# Side-chain changes in a minibinder against a SAM-dependent methyltransferase

The target was a SAM-dependent methyltransferase from Alteromonadales, of which the sequence used may represent a single domain.

Target sequence: MTASALLQQYSTLFQPSGKPVLDLACGAGHNGLYLHQQQIPTIFADQNQTALTSIAAVSGVSTEQCWQVDFEHGEQQLPANHYQGIVVFRYLHRPLIDAIKQAVCSGGIVIYETFTVENRQFGRPNRDAFLLQLGELKAMFSDWECLHYFEGIERNPNRAIAQIVCKKP

The site combined a largely helical surface, including target H30, L33 and T50 to V58, with the target's N-terminus and loops bearing R90, R124 and R127. The binder was a minibinder of 81 residues.

Starting design: QPPFRFDFDDDDDEFFAYEENAAEFRRRLKRIAAYFRRSGYSELIAELQKIIHRLERGEFDEQDYENARILIEFYEFLARQ

Modelled complex:
């Protein structure tokens, strides 16, 4: 289990100081831990406390970097203009997109990768709530500078995904 | 609801994708717990033992699945170090 190839390719866009990068819905924290190991200030956000307990056990990670939060069922909001970037992998909650965009600082970076509706042919996920429509991810960030976009089928393993790397004006 | 990955309610049995039975799964979790013990991750041992206990009692639920999956993924991350 390693950090996403997309993140590894574009992590040089993040600065090793200043405002943090948010690993949003981070799970076991592979992506955020990669950034942390690169000396990039990182916050790990997830509703699952077992995930955050695991991340906090890594040497050099402080509990202050871990944020237990349910973005779908609470009053918790992403703070505006707080992050130099937000990374989102294998997670989709459409009502949160505007909050993500407001939470990134001007000139900040979003890296977003998750499954599209074409992934049904390969198994999971297969519910519309968890699957991007074709073109949807690009449209969500159409007012930002697009540094990278991919939407299609990857092989070995088979998956249908969309990826964007974009910069806030 | 899903933190990093999509939910169980896709009705797929990915957790046991190669038809690992409960006894085999329990042995795998016990091996991972032994690794955490040797490596000094005492907080993770307690979490994993709760899951093993609930599995032995037939009380394994969706939350236990989610937590076990996270701990297995974290073990795999550590093993690559």
């Amino acid at each position: 289990m390693t950090a996403s190839a997309l993140l590894q390719q574009y992590s040089t866009l993040f600065q090793p100081s200043g405002k943090p990068v948010l690993d949003l819905a981070c799970g076991a924290g592979h992506n955020g831990l990669y950034l942390h190991q690169q000396q990039i200030p990182t916050i790990f956000a997830d509703q699952n406390q077992t995930a955050l307990t695991s991340i906090a056990a890594v040497s050099g990670v402080s509990t202050e970097q871990c944020w237990q939060v349910d973005f779908e069922h609470g009053e918790q909001q992403l703070p505006a203009n707080h992050y130099q970037g937000i990374v989102v992998f294998r997670y989709l909650h459409r009502p949160l997109i505007d909050a993500i965009k407001q939470a990134v600082c001007s000139g900040g970076i979003v890296i977003y990768e998750t499954f599209t509706v074409e992934n049904r042919q390969f198994g999971r996920p297969n519910r519309d709530a968890f699957l991007l429509q074709l073109g949807e991810l690009k449209a969500m960030f159409s007012d930002w500078e697009c540094l990278h976009y991919f939407e299609g089928i990857e092989r070995n393993p088979n998956r249908a995904i969309a990826q964007i790397v974009c910069k806030k004006p | 609801q899903p933190p990093f990955r999509f939910d169980f309610d896709d009705d797929d049995d990915e957790f046991f994708a190669y038809e690992e039975n409960a006894a085999e799964f329990r042995r795998r979790l016990k091996r991972i717990a032994a690794y955490f013990r040797r490596s000094g991750y005492s907080e993770l041992i307690a979490e994993l033992q709760k899951i093993i206990h609930r599995l032995e009692r037939g009380e394994f639920d969706e939350q236990d699945y989610e937590n076990a999956r996270i701990l297995i993924e974290f073990y795999e991350f550590l093993a690559r170090q």

Initially, the binder's second and third helices lay against the helical surface, while its acidic N-terminal loop reached toward the arginines. Each variant was compared with the template, the best design up to that point. All structures and effects were computed by comparing modelled interfaces, and none was measured.

## P2R

Binder P2, in the N-terminal loop, only grazed target Q47. The P2R variant was predicted to be as good a binder as the template, and was not kept. The pose shifted and the arginine brushed target E72 and F130, apparently too loosely for its charge to matter.

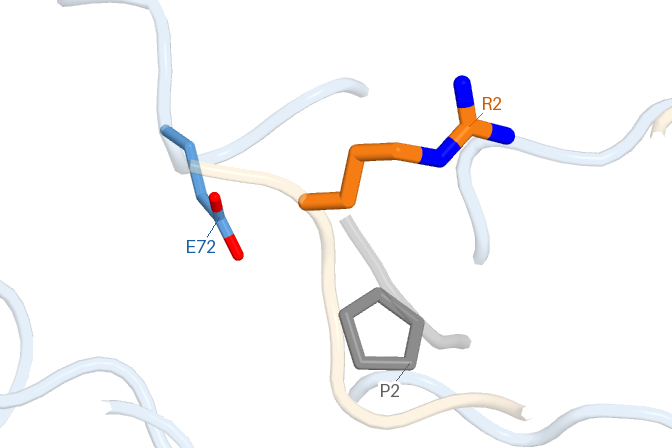
P2R near target E72, with the old binder laid onto the new pose; in the close-ups, old side chains are gray, new ones orange and target residues blue. Each close-up shows one of several predicted models, with close polar atoms joined by dashes; the text goes by what most predictions agree on, which may be fewer bonds.

## E47L

Binder E47, in the second helix, made marginal contact with target T50. E47L helped predicted binding, and the variant became the template. Leucine packed against target T50 and T53, whose methyl groups probably suited a hydrocarbon better than a carboxylate. The accompanying shift in pose separated binder D10 from target R124, but also eased a like-charge approach between binder R69 and target R90.

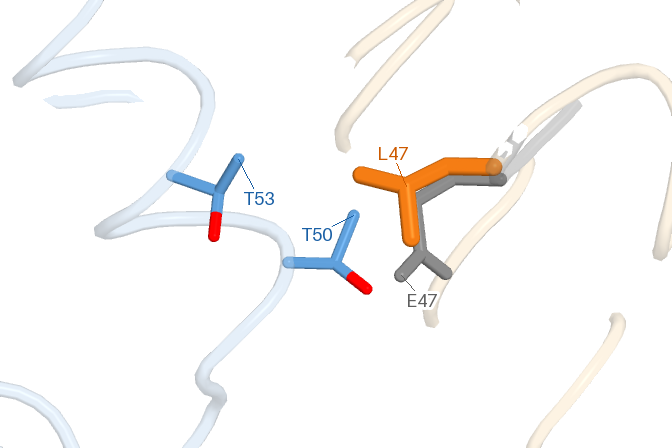
E47L with target T50 and T53.

## P3D + Y41I

Binder P3 had no steady contact with the target, whereas loop residue Y41 rested on target A57. With P3D + Y41I, the computed verdict was impairment, and the template was retained. The aspartate found no partner, and isoleucine scarcely reached A57. Losing the broad aromatic cover over that alanine was a plausible cause, although the changes were not separated.

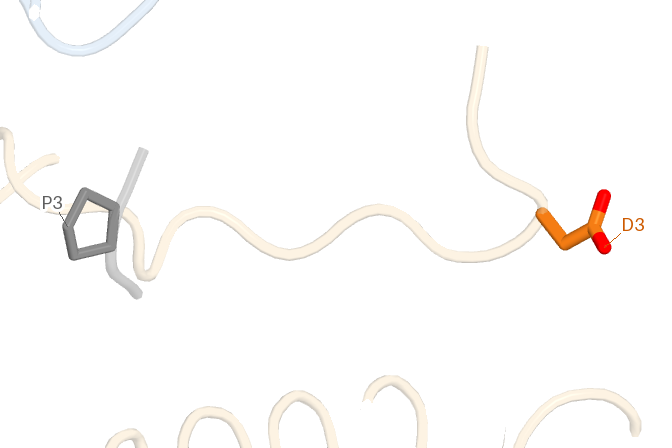
P3D, with the old binder laid onto the new pose and no target residue close enough to draw.

## R5H + E14Y

In the template, binder R5 formed a salt bridge with target D46 and lay against Q47, while binder E14 skimmed target R124. The predicted effect of R5H + E14Y was neutral, and neither change was adopted. In a shifted pose, histidine had no lasting contact and tyrosine packed against R124. The loss and gain may have cancelled, or both may have mattered little.

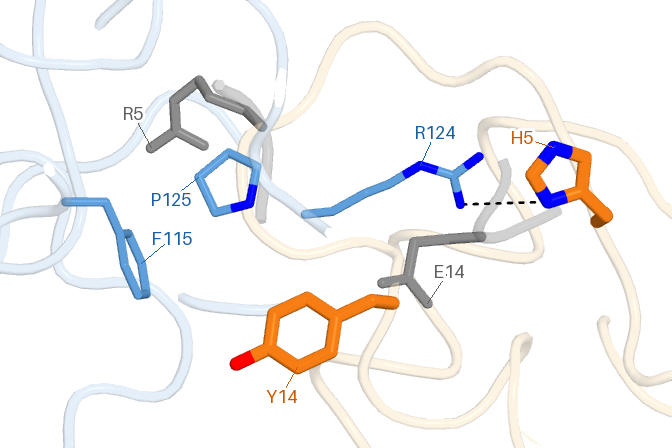
R5H + E14Y with target F115, R124 and P125, the old binder laid onto the new pose.

## L47I + E66V

Binder L47 packed against target T50 and T53, and E66, in the third helix, lightly touched target N48. The binder bearing L47I + E66V was predicted to engage the target more tightly than the template, and replaced it. Isoleucine kept the packing on T50, and valine remained at the fringe of N48. As the pose moved, binder D9 gained a salt bridge with target R127, and binder Q81 a hydrogen bond to target Q37. These distant contacts, or removal of a charge near the interface, may have contributed, but neither change could be credited alone.

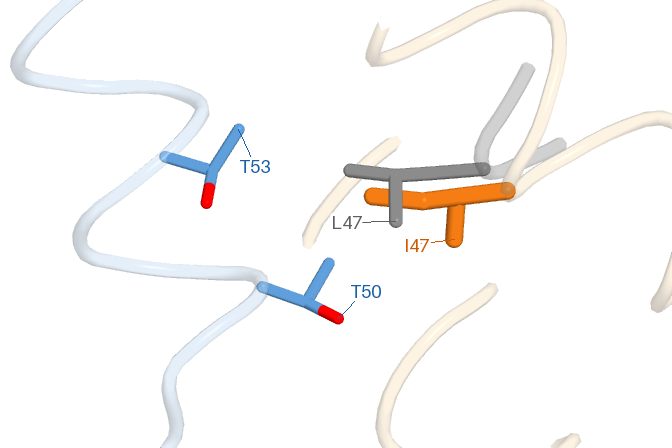
L47I with target T50 and T53.

## E43F + I47T

In the second helix, binder E43 lay against target T53, and I47 against target T50. The modelled outcome of E43F + I47T was a loss of binding, so the pair was discarded. Phenylalanine covered target T53 and A57, but threonine hardly met T50. The shifted pose also cost binder L44 its packing on T53, N67 its packing on T50, and D9 its packing on target R127. The added aromatic surface apparently failed to compensate for this loosening.

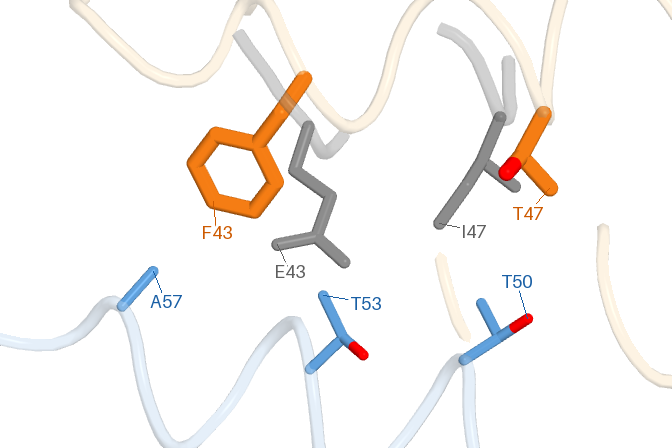
E43F + I47T with target T50, T53 and A57.

## E73A + F74D

In the third helix, binder E73 shared a backbone hydrogen bond with target H30, and F74 packed against target S54 and V58. The E73A + F74D variant was predicted to be a far worse binder than the template, and was rejected. Alanine only brushed target M1, A28 and H30, while aspartate hydrogen-bonded to S54 and lay against V58. Binder L44 moved from target T53 to A57, and binder F77 and L78 reached V58, but the salt bridge from binder D9 was lost. Burying a carboxylate beside valine was probably costly, though E73A may have shared responsibility.

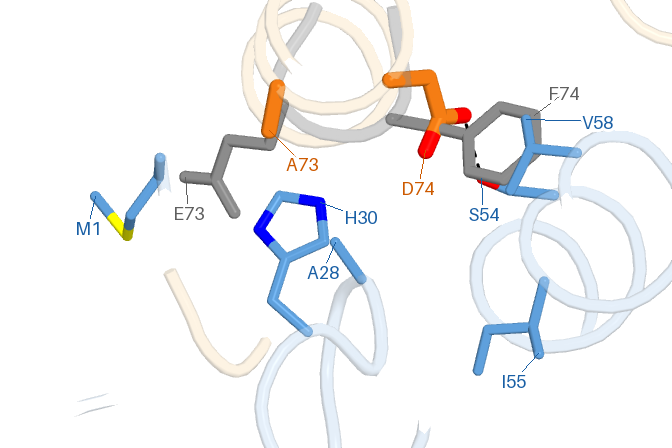
E73A + F74D with target M1, A28, H30, S54, I55 and V58.

## D7T + F74Y

Binder D7 engaged target R124, R127 and F130 through hydrogen bonds, packing and a salt bridge to R127, while binder F74 lay on target S54 and V58. D7T + F74Y greatly hurt predicted binding and was not kept. Threonine held none of the aspartate's contacts. Tyrosine reached further, adding target M1, A28 and I55 and hydrogen-bonding to the backbone of the latter two. However, binder L44 lost target T53, and binder I70 lost target N48 and T50. The larger ring may have levered the helices away, but its effect could not be separated from the loss of D7.

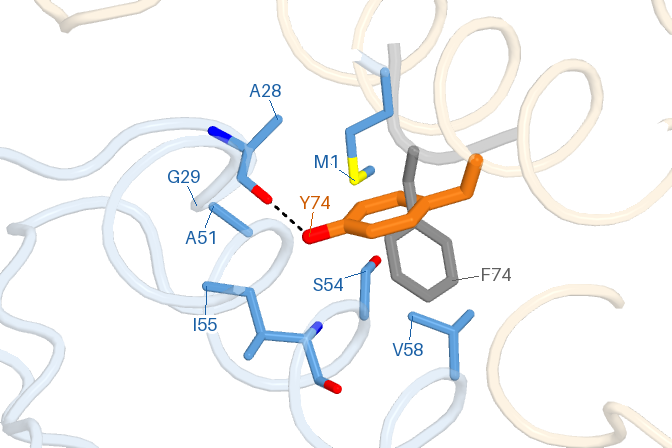
F74Y with target M1, A28, G29, A51, S54, I55 and V58.

## L44K

Binder L44, in the second helix, packed against target T53 and S54. With L44K, the computed verdict was severe impairment, and leucine stayed. The variant could not be placed reliably on the target, so no new contacts could be assigned. Presumably this snug, uncharged patch offered nothing to offset the cost of stripping water from lysine.

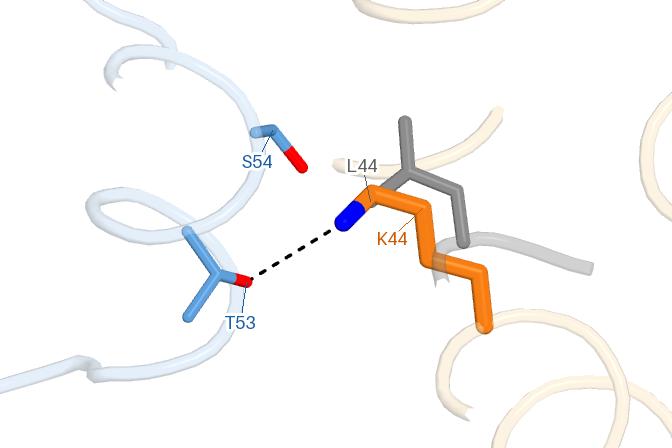
L44K with target T53 and S54.

## R5D

Binder R5 formed a salt bridge with target D46. The predicted effect of R5D was neutral, leaving the template unchanged. Aspartate merely grazed target F130, and the shifted pose also broke the bridge between binder D9 and target R127. Tolerance of a charge reversal suggested that these exposed ion pairs contributed little.

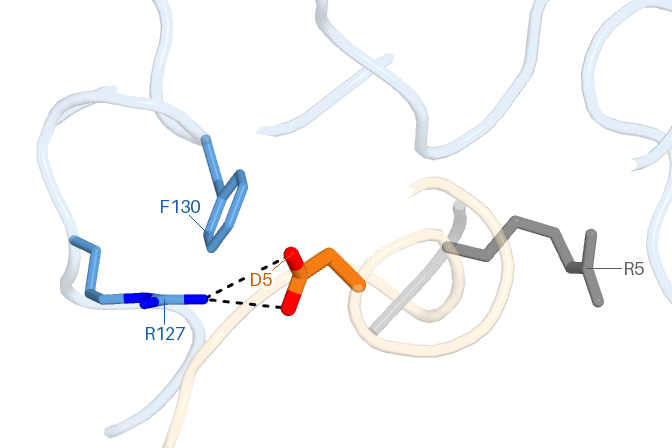
R5D with target R127 and F130, the old binder laid onto the new pose.

## I47T

Binder I47, which packed against target T50, was now changed alone. The binder bearing I47T was predicted to engage the target less tightly than the template, and was set aside. Threonine barely reached T50 and binder E43 lost target T53, although binder R5 gained a hydrogen bond to the backbone of target F89. Threonine is branched like isoleucine but shorter and polar, so the position seemed to need hydrophobic bulk. This change could also have accounted for the loss with E43F + I47T.

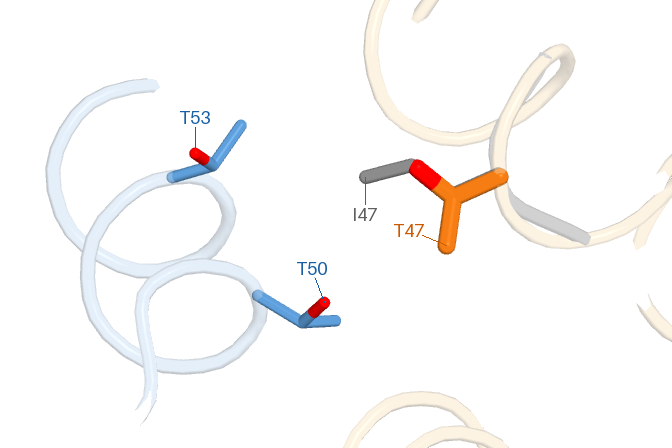
I47T with target T50 and T53.

## D9L

Binder D9 lay against target R127 and formed a salt bridge with it. The modelled outcome of D9L was no real change in binding, and it was not adopted. The pose shifted, leaving leucine in glancing contact with target R124. The bridge thus appeared dispensable, which weakened it as an explanation for the gain with L47I + E66V.

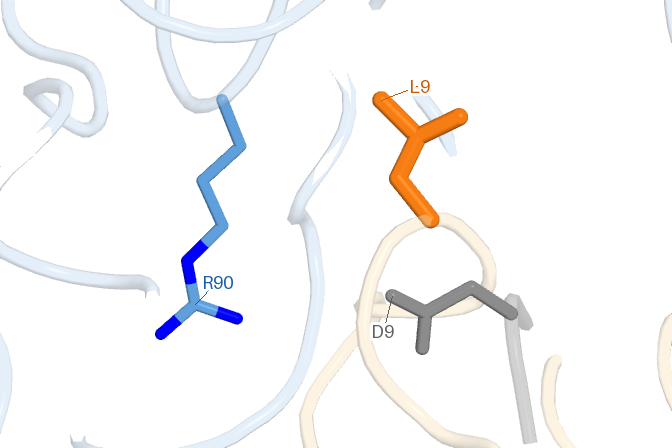
D9L with target R90, the old binder laid onto the new pose.

## L44E + Q63T

Binder L44 rested on target T53 and S54, while Q63, in the third helix, just touched target N48. The L44E + Q63T variant was predicted to be a far worse binder than the template, and was dropped. No dependable arrangement of the complex emerged. Q63T was not tested alone, but the resemblance to L44K suggested that position 44 tolerated neither sign of charge.

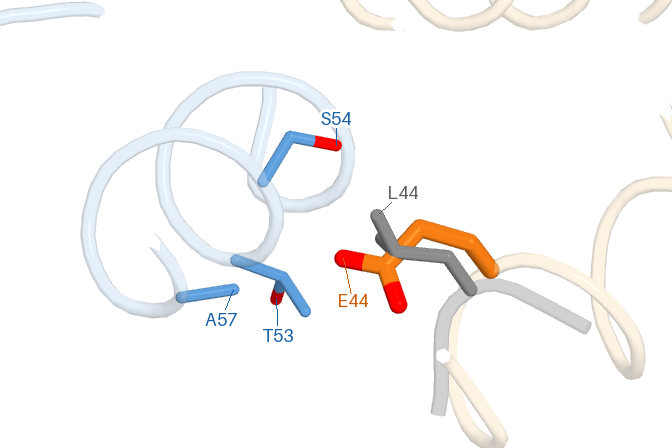
L44E with target T53, S54 and A57.

## D9E

Binder D9, the salt-bridge partner of target R127, was next lengthened by a methylene group. D9E neither helped nor hurt predicted binding, so aspartate remained. Glutamate preserved the charge but made only faint contact with R127, again implying that little depended on this pairing.

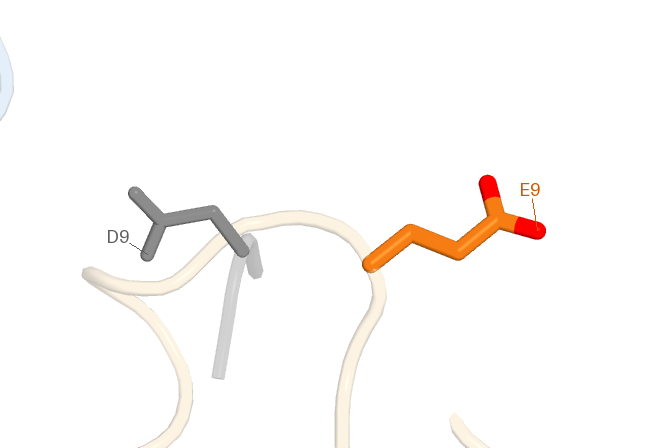
D9E, with the old binder laid onto the new pose and no target residue close enough to draw.

## F74G

The ring of binder F74 packed against target S54 and V58. With F74G, the computed verdict was a large improvement, and the variant became the template. Glycine itself hardly touched either residue, but the binder resettled: L44 gained target A57, and F77 gained target Q37 and V58. In exchange, binder I70, L71 and F77 gave up target N48, T50 and H30, respectively.

Glycine usually destabilizes helices, but here removing the ring may have let neighbouring side chains seat more closely. E73A + F74D had produced some of the same contacts, so these alone did not explain the gain. Making room without burying a charge was a reading consistent with all the variants at this position.

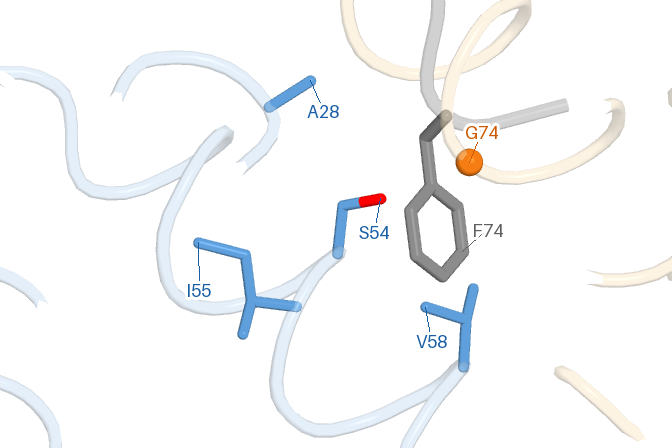
F74G with target A28, S54, I55 and V58.

## Q1S

Binder Q1, at the N-terminus, had no persistent contact with the target. The predicted effect of Q1S was neutral, and it was not retained. Although the pose shifted, serine was equally unengaged, as might be expected at a free chain end.

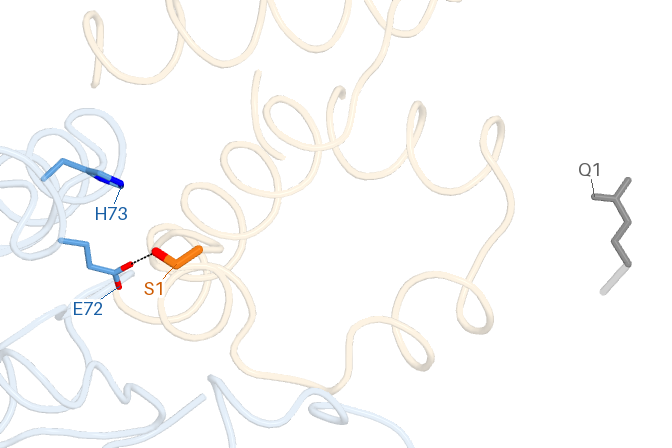
Q1S with target E72 and H73, the old binder laid onto the new pose.

## Q1S + E73D

Binder Q1 lacked a partner, while binder E73 now lay against target M1 and A28. The binder bearing Q1S + E73D was predicted to engage the target as tightly as the template, which was kept. Serine again contacted nothing steadily. The shorter aspartate retained A28 and traded M1 for a hydrogen bond to target H30, and in the shifted pose binder F15 reached target R124. Either acid therefore seemed acceptable at position 73.

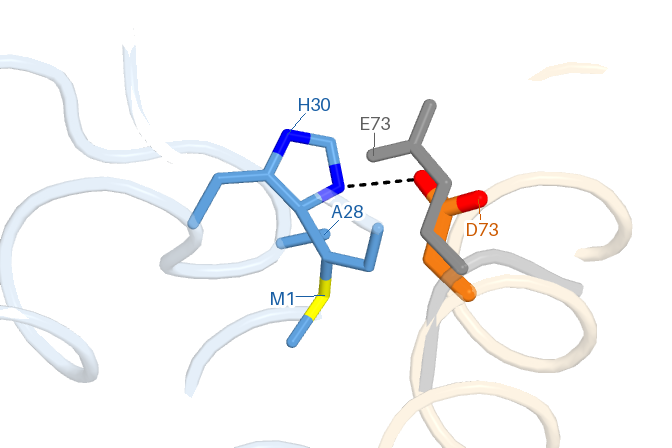
E73D with target M1, A28 and H30.

## D12Y + F77L

Binder D12 formed a salt bridge with target R127, and binder F77 packed against target L33, Q37 and V58. The modelled outcome of D12Y + F77L was a loss of binding, and the pair was rejected. Tyrosine found no stable partner, and leucine packed only against target H30, although the shifted pose let binder D7 pair with target R90. Leucine was probably too small to span the ring's patch, but the lost D12 bridge may also have counted.

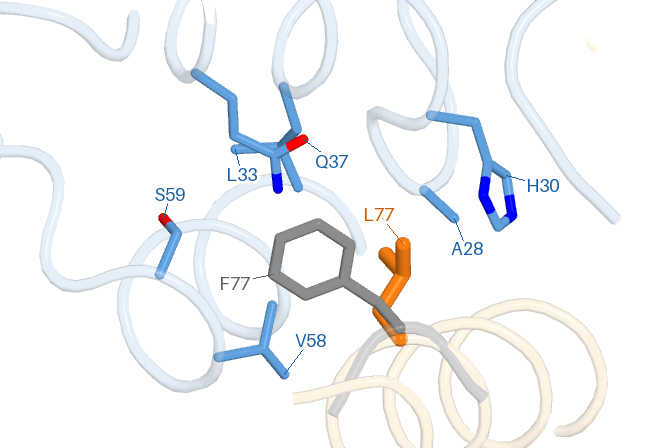
F77L with target A28, H30, L33, Q37, V58 and S59.

## The final design and the target's preferences

The best design was the template established by F74G, which differed from the start by E47I + E66V + F74G. It was predicted to bind far better than the starting design, with a confidently modelled interface.

Final design: QPPFRFDFDDDDDEFFAYEENAAEFRRRLKRIAAYFRRSGYSELIAILQKIIHRLERGEFDEQDYVNARILIEGYEFLARQ

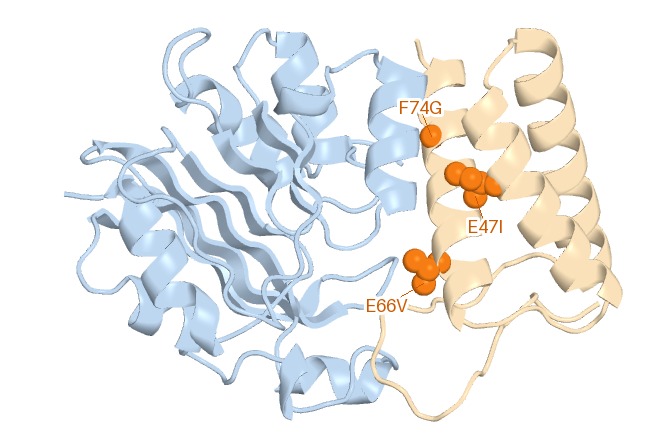
The final complex, with the target pale blue, the binder pale orange and side chains that differ from the start shown as orange spheres.

The predictions favored hydrophobic packing along the target helix from T50 to V58. They favored leucine at binder position 44, over target T53, S54 and A57, and isoleucine or leucine at position 47, against target T50. At position 74 they favored glycine, apparently because it left room for the surrounding residues. Binder Y41 on target A57, and F77 on target L33, Q37 and V58, seemed best kept aromatic, though both were changed only in pairs.

Binder N67, I70, L78, E76 and R80 extended the interface from target N48 to the target's N-terminus, but were never varied. In the binder's loop, D7 and D12 paired with target R124 and R127 and were replaced only in paired variants that lost predicted binding, so these acids seemed worth retaining. Positions 1, 2, 5 and 9 tolerated the changes tried.

The predictions disfavored charge at position 44 and a short polar residue at position 47. On the weaker evidence of paired changes, they also argued against an acid or a larger ring at position 74.